# A nanobody against an ACT domain: reading the interface one mutation at a time

## The partners and the site

Our target was an ACT domain-containing protein from Planctomycetota, and the sequence may be only one domain of it. ACT domains are small folds, often found in proteins regulated by amino acids.

Target sequence: MDKVGVSFRSTLSAEEVRTQFINPLRAILRTTKAGIYSNHLRQVDPHAEATEHLLVFEVRDFKEGLRLLRTELEKVGLPEGLALHNLNPSQPGY

The binder was a nanobody, numbered here sequentially along its chain.

Starting nanobody: QVQLVESGGGSVQAGGSLRLSCAASGNTGILKIMGWFRQGPGKEREGVASINTGSGKTYYTDSVKGRFTISQDNAKNTIYLQMNSLKPEDTAMYFCAGAEGSSIYSLYAEGRTYWGRGTQVTVSS

Computed backbone of the complex, before any changes:
Amino acid sequence: MDKVGVSFRSTLSAEEVRTQFINPLRAILRTTKAGIYSNHLRQVDPHAEATEHLLVFEVRDFKEGLRLLRTELEKVGLPEGLALHNLNPSQPGY
Amino acid sequence: QVQLVESGGGSVQAGGSLRLSCAASGNTGILKIMGWFRQGPGKEREGVASINTGSGKTYYTDSVKGRFTISQDNAKNTIYLQMNSLKPEDTAMYFCAGAEGSSIYSLYAEGRTYWGRGTQVTVSS
Repeated sequence: MDKVGVSFRSTLSAEEVRTQFINPLRAILRTTKAGIYSNHLRQVDPHAEATEHLLVFEVRDFKEGLRLLRTELEKVGLPEGLALHNLNPSQPGY
Repeated sequence: QVQLVESGGGSVQAGGSLRLSCAASGNTGILKIMGWFRQGPGKEREGVASINTGSGKTYYTDSVKGRFTISQDNAKNTIYLQMNSLKPEDTAMYFCAGAEGSSIYSLYAEGRTYWGRGTQVTVSS
């Protein structure tokens, strides 16, 4: 499976990130059988107003998985500083 | 070249504590972000905690937040994972990782990532 990273900044709580972003993204991948939700890391900084988040998804096809995730993010609202990352190894077969 | 060596694993009863260490050697100045991953039996490897070695920013997966603390000693080129309130679900091989990029996604194979050999943590009920 290929890996896609979704990074962004947010003032939302961990619960709100789960309900507003993780759950819809996880659902679109599950219903299309395109992938699964894997991991969430977030910055812990008691003095920051917005914190950094990384969501990690495993997808059957990188291009289609990226398209599905971006399309769903456009529906639920684009968070601040959104970026989508290719997390696959850069040197296949070596 | 960079070498990463983990230590501090072992067996402990649920509710106990362990402290993992990861000593980096070689060309360690290139490591801008470091962290801990774990792999339980029959599971995929997952990120646990990460630290930006320059800024000191720390990142955690939610299942360990409040129980685990990542820290660094830059003079020793070492990071630590203090694991408190351990649960049987924390049983895994724990791996140290380091990357040349400064963003947390750099550790997830979006570039050159260095890996340790791992240290086993077993938590019995």

Everything that follows was computed, not measured: the structures came from a prediction model, and each change in binding reflects how favorably that model judged the variant's interface.

The starting nanobody sat on a strand of the target running from Asn39 to Gln43, with Val44 just beyond. Beside it lay the target's Glu52, Leu54 and Val56, then His85 and Leu87. So the site offered charge at one end, at Arg42 and Glu52, and a greasy patch at the other.

The binder's second loop and nearby framework covered the charged end. Its Lys57 formed a salt bridge with the target's Glu52, and its Asp62 formed one with Arg42. Backbone hydrogen bonds tied Thr58 to Val44 and Tyr60 to Arg42. The third loop covered the greasy end with Ile104, Tyr105 and Tyr108. This was our first incumbent.

## Tyr59, Tyr108 and the surfaces beneath them

The first design combined Tyr59 to Gln, Tyr105 to Ser and Ala109 to Met. With all three in place, the binder was predicted to bind the target much worse, and the incumbent stayed. Tyr59 had lain across the target's Leu41, Arg42, Gln43 and Glu52, with a hydrogen bond to Glu52. Tyr105 had covered Leu54, His85 and Leu87, while Ala109 only grazed Leu87. The model could not place the variant reliably, so its new contacts can't be read. Losing two aromatic rings at once may have cost too much surface, but the three mutations can't be separated.

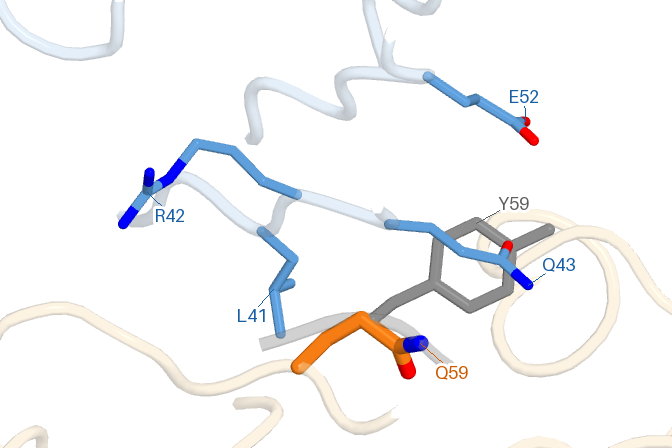
Close-up of the binder's Tyr59 to Gln, with the old side chain in gray, the new one in orange, and the target's Leu41, Arg42, Gln43 and Glu52 in blue. In every panel, a dashed line is a polar contact in that particular model; the description keeps to bonds found in a majority of the models.

The next design made one mutation, Tyr108 to Val. If the binder carried it, the model expected far weaker binding, so the incumbent was kept. Tyr108 had reached into the greasy patch, touching the target's Leu41, Leu54, Val56 and Leu87, and had hydrogen-bonded to Asn39. Again no dependable pose emerged. Valine is greasy too, but much smaller and without a ring, so it probably left part of that patch uncovered.

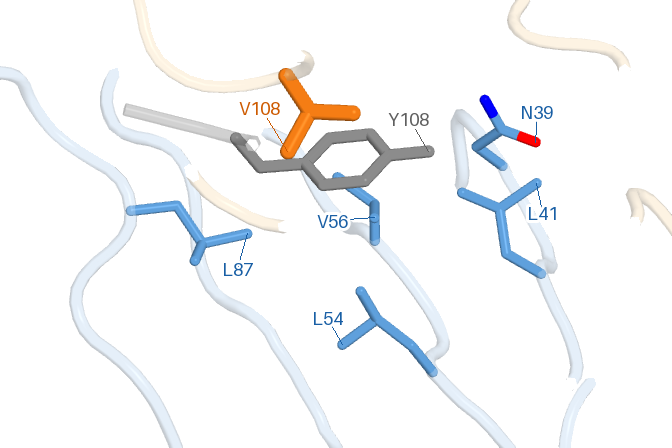
Close-up of the binder's Tyr108 to Val, with the target's Asn39, Leu41, Leu54, Val56 and Leu87 drawn.

Then came Ser50 to Lys, Tyr59 to Thr and Glu110 to Ala together. Under this trio, predicted affinity for the target fell sharply, and the incumbent held. Ser50 and Glu110 had been minor players, lightly touching the target's Leu41 and Leu87 respectively. Tyr59 was the substantial contact, and threonine keeps a hydroxyl but loses the ring. That may have mattered most, though the set doesn't isolate it, and the variant's placement was too uncertain to inspect.

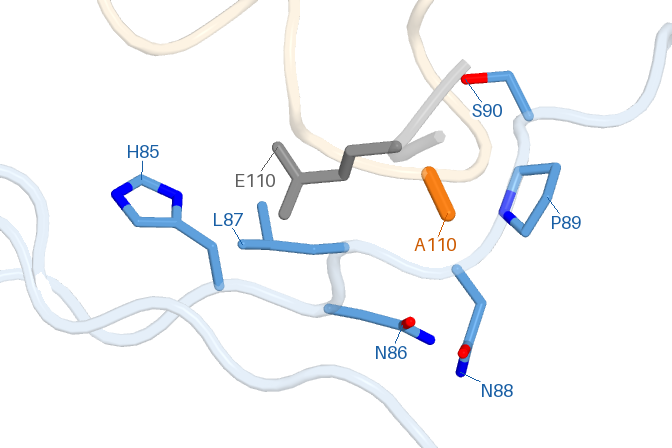
Close-up of the binder's Glu110 to Ala, with the target's His85, Asn86, Leu87, Asn88, Pro89 and Ser90 drawn.

Position 59 was next tested alone, with Tyr59 to Asn. Scored against the target, this variant showed a large predicted loss in affinity, and the incumbent stayed. Here the result belonged to one mutation. Asparagine can still hydrogen-bond, so polarity by itself was apparently not enough. The likelier shortfall was the missing aromatic surface over the target's Leu41, Arg42 and Gln43. The model offered no trustworthy pose to confirm that.

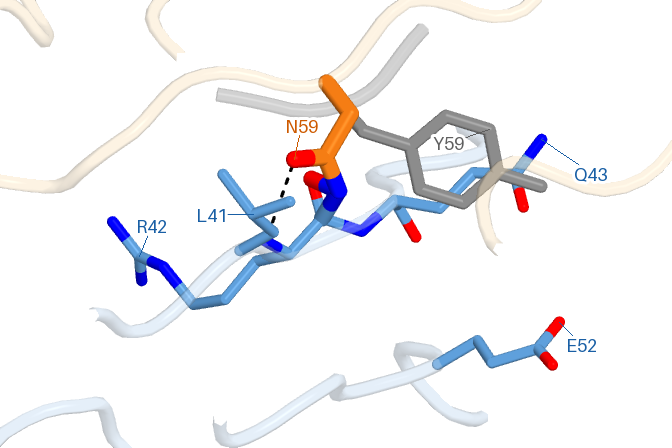
Close-up of the binder's Tyr59 to Asn, with the target's Leu41, Arg42, Gln43 and Glu52 drawn.

## The second and third loops together

The following design joined Tyr59 to Phe, Tyr108 to Leu and Glu110 to Tyr. It left what was predicted to be a much weaker binder, and the incumbent was unchanged. Phenylalanine kept the ring at 59 but gave up the hydroxyl, and with it the means to hydrogen-bond to the target's Glu52. Leucine at 108 lost both ring and hydroxyl. Either change could have hurt. With three mutations and no settled pose, we couldn't assign the blame.

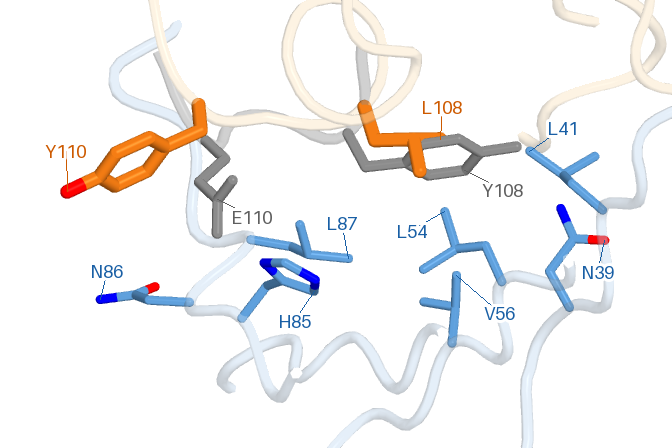
Close-up of the binder's Tyr108 to Leu and Glu110 to Tyr, with the target's Asn39, Leu41, Leu54, Val56, His85, Asn86 and Leu87 drawn.

Next, Ile104 to Phe, Tyr108 to Leu and Glu110 to Asp went in together. Our model suggested that this set strongly hindered recognition of the target, so the incumbent carried on. Ile104 had rested on the target's Leu54, beside the area Tyr108 covered. Aspartate kept the negative charge of Glu110 on a shorter side chain. The flat ring lost at 108 is a reasonable suspect, but the larger side chain at 104 is another, and the pose was too unsure to choose between them.

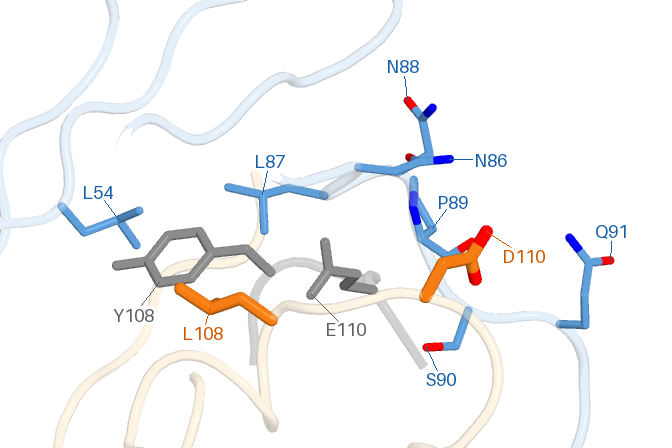
Close-up of the binder's Tyr108 to Leu and Glu110 to Asp, with the target's Leu54, Asn86, Leu87, Asn88, Pro89, Ser90 and Gln91 drawn.

Another triple followed: Tyr59 to Val, Tyr105 to Ser and Glu110 to Tyr. With these in place, the binder was predicted to bind far worse, and the incumbent remained. Valine offered neither ring nor polar group where Tyr59 had met the target's Arg42 and Glu52. Serine gave up most of the surface Tyr105 had laid over Leu54, His85 and Leu87. Both losses probably contributed, though no confident placement was available to show how.

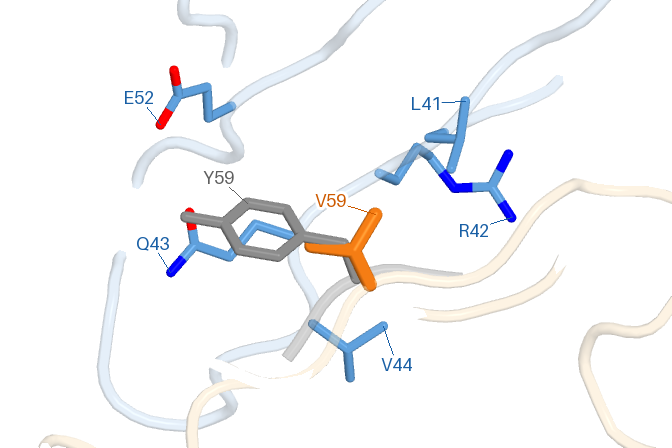
Close-up of the binder's Tyr59 to Val, with the target's Leu41, Arg42, Gln43, Val44 and Glu52 drawn.

Then three leucines arrived at once: Tyr59 to Leu, Tyr108 to Leu and Glu110 to Leu. If the binder were changed this way, it was expected to bind much less strongly, and the incumbent kept its place. Leucine is greasy, and so is part of the target's surface, but it has no ring and cannot hydrogen-bond through its side chain. Around the target's Arg42 and Glu52 that is probably a poor match. The combined result can't be pinned on one position, and the modelled pose was unreliable.

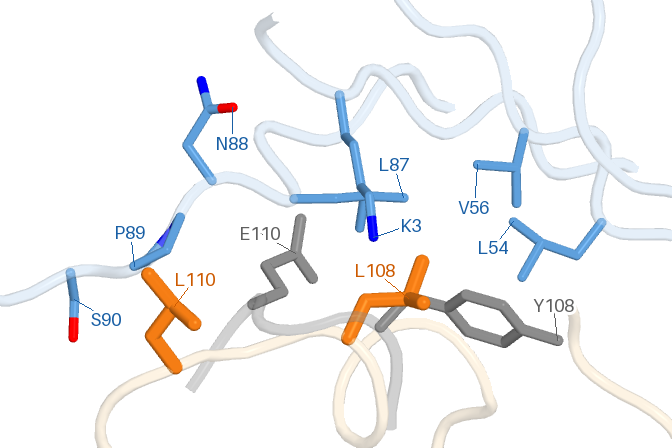
Close-up of the binder's Tyr108 to Leu and Glu110 to Leu, laid onto the earlier design's pose, with the target's Lys3, Leu54, Val56, Leu87, Asn88, Pro89 and Ser90 drawn.

The next design paired Tyr59 to Thr once more with new partners, Ser50 to Val and Ala109 to Phe. Under these mutations predicted affinity dropped steeply, and the incumbent stood. Ser50 and Ala109 were small residues with only slight contact, to the target's Leu41 and Leu87. Adding bulk there did not offset the loss of Tyr59, and may have added strain of its own. No firm pose was there to settle it.

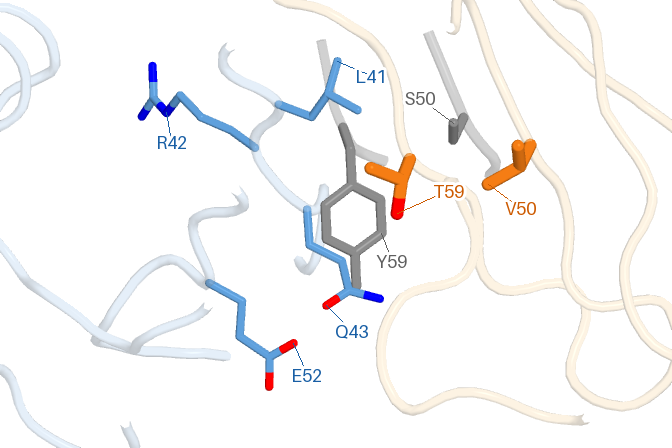
Close-up of the binder's Tyr59 to Thr and Ser50 to Val, with the target's Leu41, Arg42, Gln43 and Glu52 drawn.

## The third loop's start, and the greasy patch

Attention moved to a residue with no steady contact, in the single mutation Ser103 to Glu. Scored against the target, it gave a predicted gain in affinity, so it was carried forward in a new incumbent. The contacts don't explain this. The new glutamate came near the target's Glu52, and two negative charges should, if anything, repel. Perhaps the benefit came from the loop's own shape, but nothing we saw demonstrates that.

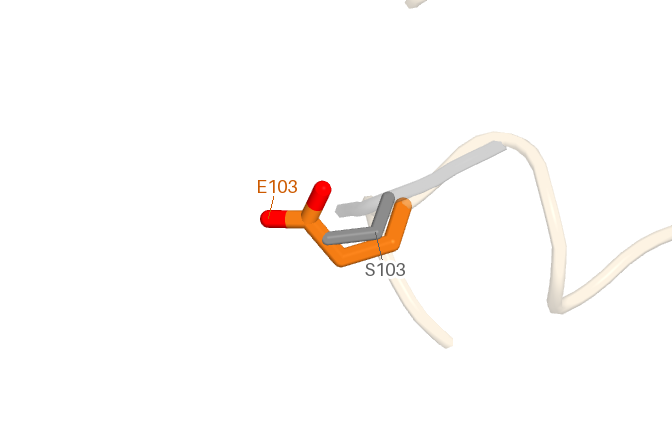
Close-up of the binder's Ser103 to Glu, with no target residue close enough to be drawn.

On that background came Ile33 to Met, Tyr59 to His and Tyr108 to Phe. Together they left a stronger binder by prediction, and all three joined Glu103 in the incumbent. His59 still touched the target's Arg42 and Gln43 and kept the hydrogen bond to Glu52, though it let go of Leu41. Phe108 covered Asn39, Leu41, Leu54 and Val56, and added Leu87. Residue 33 had no steady target contact before or after. A ring without a hydroxyl plausibly suited the greasy patch, but the gain belongs to the set.

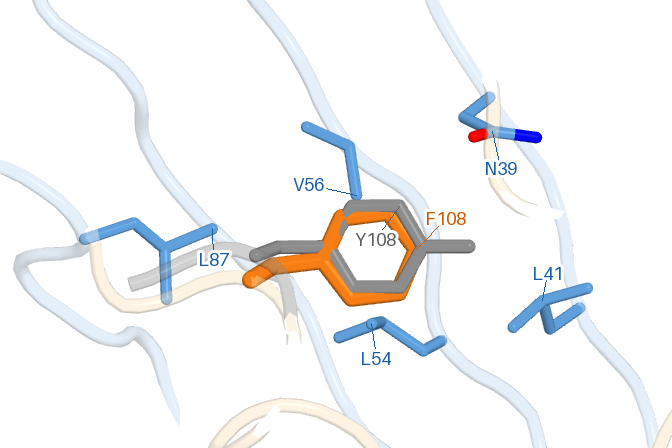
Close-up of the binder's Tyr108 to Phe, with the target's Asn39, Leu41, Leu54, Val56 and Leu87 drawn.

## The edge at Val44, and the patch revisited

Thr58 to Ala was tested alone. Our model suggested that it did not noticeably affect recognition of the target, and the incumbent went on without it. Residue 58 held the target's Val44 through a hydrogen bond between the two backbones, and that bond survived. The threonine side chain was evidently adding little.

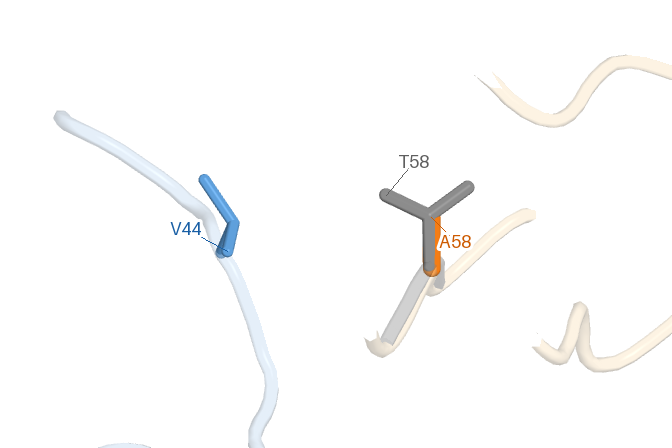
Close-up of the binder's Thr58 to Ala, with the target's Val44 drawn.

A broader design brought Ser50 to Trp, Tyr105 to Asn and Phe108 to Val. With the trio in place, the binder was predicted to bind much worse, so none was adopted. Two rings over the target's greasy patch had gone, one replaced by a polar side chain and the other by a small one. A large tryptophan elsewhere did not make up for them. That reading is tentative, because the mutations came together and the pose was poorly defined.

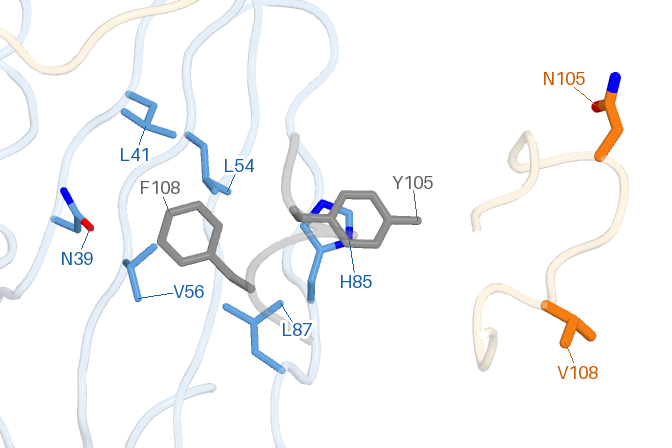
Close-up of the binder's Phe108 to Val and Tyr105 to Asn, laid onto the earlier design's pose, with the target's Asn39, Leu41, Leu54, Val56, His85 and Leu87 drawn.

Next were Lys57 to Tyr, Phe108 to Val and Ala109 to Leu. If the binder carried all three, binding was expected to be far weaker, and the incumbent was retained. Tyrosine could not replace the positive charge that Lys57 set against the target's Glu52, and valine again shrank the contact at 108. Both are plausible costs, but the design can't rank them, and its modelled placement was not dependable.

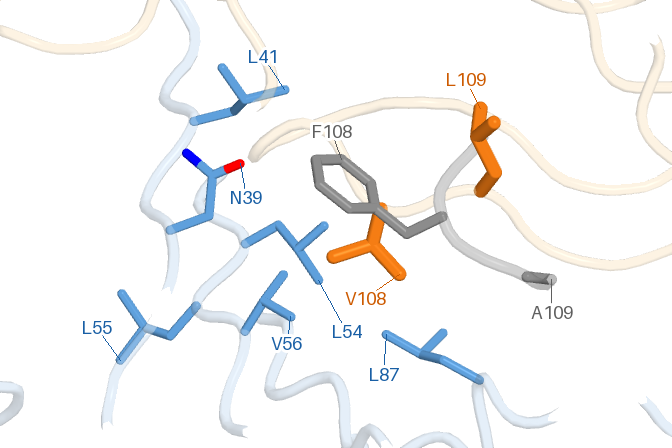
Close-up of the binder's Phe108 to Val and Ala109 to Leu, laid onto the earlier design's pose, with the target's Asn39, Leu41, Leu54, Leu55, Val56 and Leu87 drawn.

The following design restored two original residues, His59 to Tyr and Phe108 to Tyr, and added Ser106 to Asn. Under it, predicted affinity went down, clearly but less drastically, and the incumbent kept His59 and Phe108. This time the pose was readable. Tyr59 regained contact with the target's Glu52, but Tyr108 lost Asn39 and Leu87, while its backbone picked up a hydrogen bond to Lys3. Ile104 also lost Leu41. Thinner greasy contact probably weighed against the set, and Asn106 touched nothing steadily.

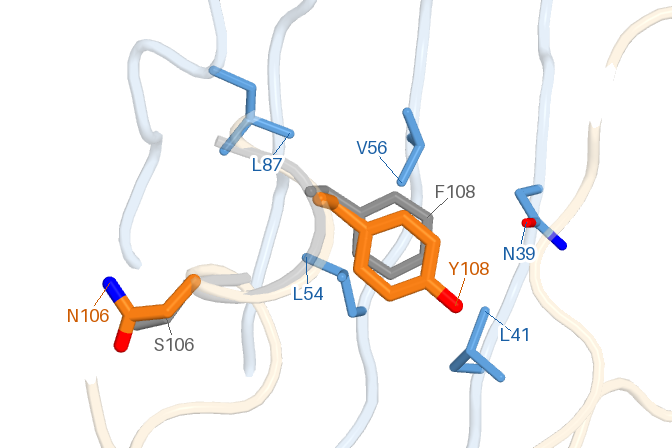
Close-up of the binder's Phe108 to Tyr and Ser106 to Asn, with the target's Asn39, Leu41, Leu54, Val56 and Leu87 drawn.

Position 58 returned with Thr58 to Leu. Scored against the target, it showed no real change in predicted affinity, and the incumbent stayed as it was. The backbone bond to the target's Val44 held again. Nearby, Lys57 gained contact with Gln43 and Glu52, and His59 with Leu41, yet those extras brought no visible benefit. With alanine and leucine both tolerated, the side chain here seemed to matter little.

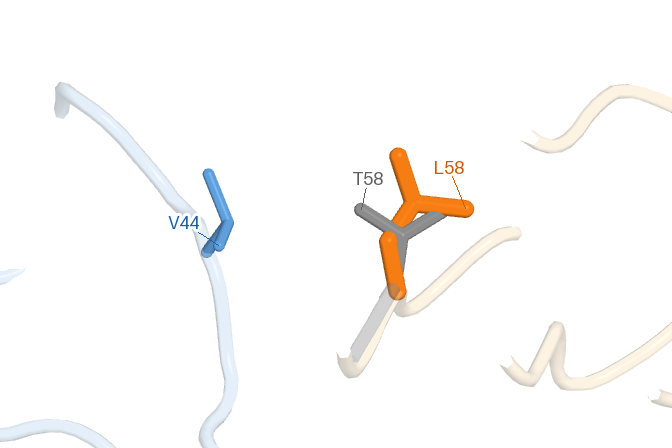
Close-up of the binder's Thr58 to Leu, with the target's Val44 drawn.

## Tyr105, and back to the charged strand

Tyr105 to Ile then tested that position alone. It left a weaker binder by prediction, and Tyr105 stayed in the incumbent. Isoleucine touched the same target residues as before, Leu54, His85 and Leu87, so the list of contacts doesn't explain the drop. The lost aromatic ring may be the reason, since isoleucine is greasy but not flat.

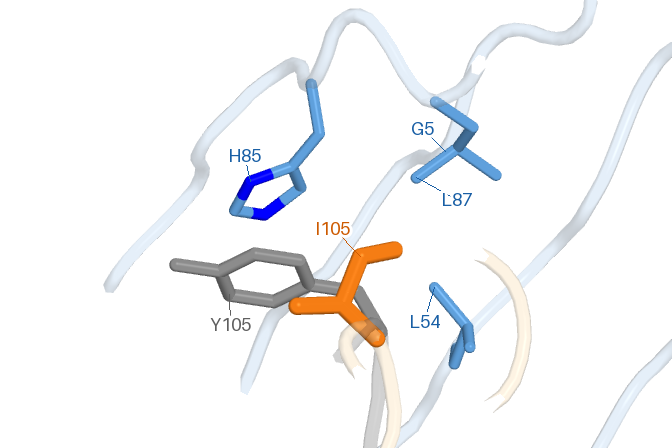
Close-up of the binder's Tyr105 to Ile, with the target's Gly5, Leu54, His85 and Leu87 drawn.

Then Lys57 to Arg, Thr58 to Asn and Tyr105 to Met were combined. Our model suggested that they badly hindered recognition of the target, and the incumbent was not replaced. Arg57 kept the salt bridge to Glu52 and even added contact with Gln43, and residue 58 kept its backbone bond to Val44. Met105, however, lost the target's Leu87. That fits a preference for an aromatic residue at 105, but the size of the drop is not fully explained.

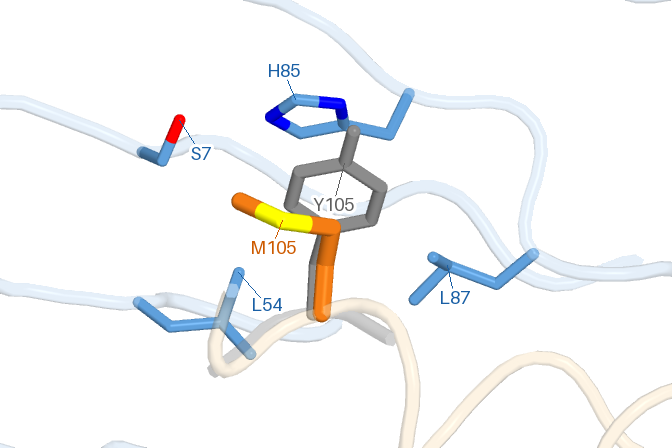
Close-up of the binder's Tyr105 to Met, with the target's Ser7, Leu54, His85 and Leu87 drawn.

Last came a single mutation, His59 to Ile. With it in place, the binder was predicted to bind the target much worse, and the incumbent kept its histidine. Ile59 still touched the target's Leu41 and Arg42, but the hydrogen bond to Glu52 was gone, and so was the neighboring salt bridge from Lys57. Ile104 shifted toward Glu52 and His53, and Phe108 lost Asn39. A purely greasy side chain was probably a poor partner for this charged stretch.

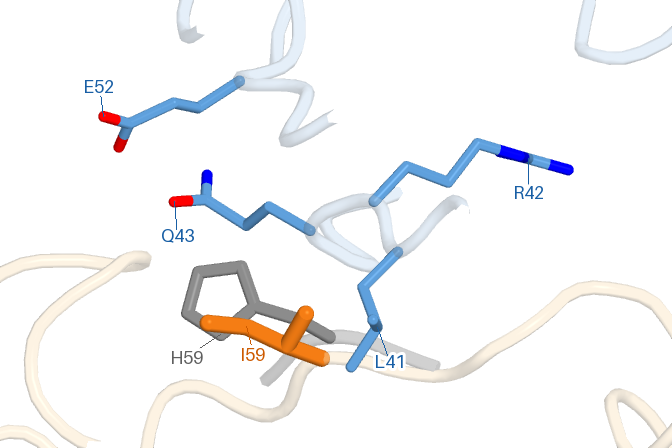
Close-up of the binder's His59 to Ile, with the target's Leu41, Arg42, Gln43 and Glu52 drawn.

## The whole complex

The incumbent left standing was therefore the overall best. It carried Ile33 to Met, Tyr59 to His, Ser103 to Glu and Tyr108 to Phe, and was predicted to bind far better than the starting nanobody.

Final nanobody: QVQLVESGGGSVQAGGSLRLSCAASGNTGILKMMGWFRQGPGKEREGVASINTGSGKTHYTDSVKGRFTISQDNAKNTIYLQMNSLKPEDTAMYFCAGAEGSEIYSLFAEGRTYWGRGTQVTVSS

Its modelled pose was confident. Beyond the contacts already described, the binder's Glu110 formed a salt bridge with the target's Lys3, and its Arg112 hydrogen-bonded to Ser90.

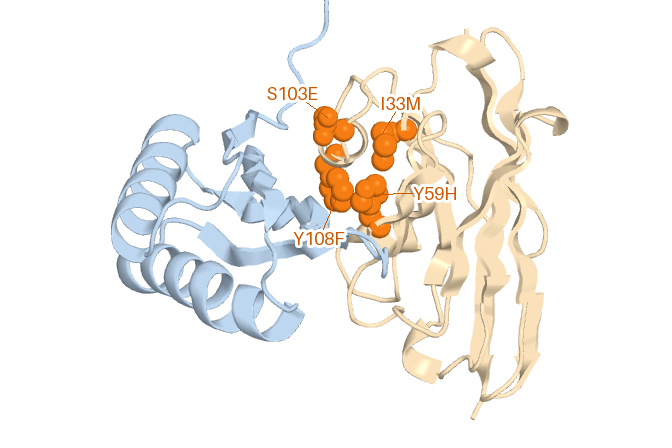
The whole final complex, with the target in pale blue, the binder in pale orange, and the side chains that differ from the start as orange spheres.

## What this target wants from a binder

At position 59, facing the target's Arg42, Gln43 and Glu52, the predictions favored a side chain that is both aromatic and able to hydrogen-bond. Histidine and tyrosine both fit, with histidine in the best design. Asparagine and isoleucine each failed to hold predicted affinity when tested alone. Phenylalanine also fared badly, but only in company.

At 108, over Leu41, Leu54, Val56 and Leu87, they favored a large aromatic residue. Phenylalanine appeared in the best design, though its edge over tyrosine was never isolated. Valine was costly by itself, and leucine appeared only in designs that lost. At 105, tyrosine is worth keeping: isoleucine alone weakened predicted binding, and serine, asparagine and methionine all came in losing combinations.

Lys57 is best left positive, opposite Glu52, though that rests on its contacts and on mixed designs. At 58 the backbone does the work, so alanine or leucine may serve as well as threonine. Glutamate at 103 helped for reasons the contacts don't show. Bulkier residues at 50 and 109, and replacements for Glu110, appeared only in losing mixtures, so caution there is sensible but unproven.

In short, the predictions favor broad aromatic cover over the greasy patch, and polar or charged partners along Arg42 and Glu52. What they advise against is trading either for a small or purely greasy side chain.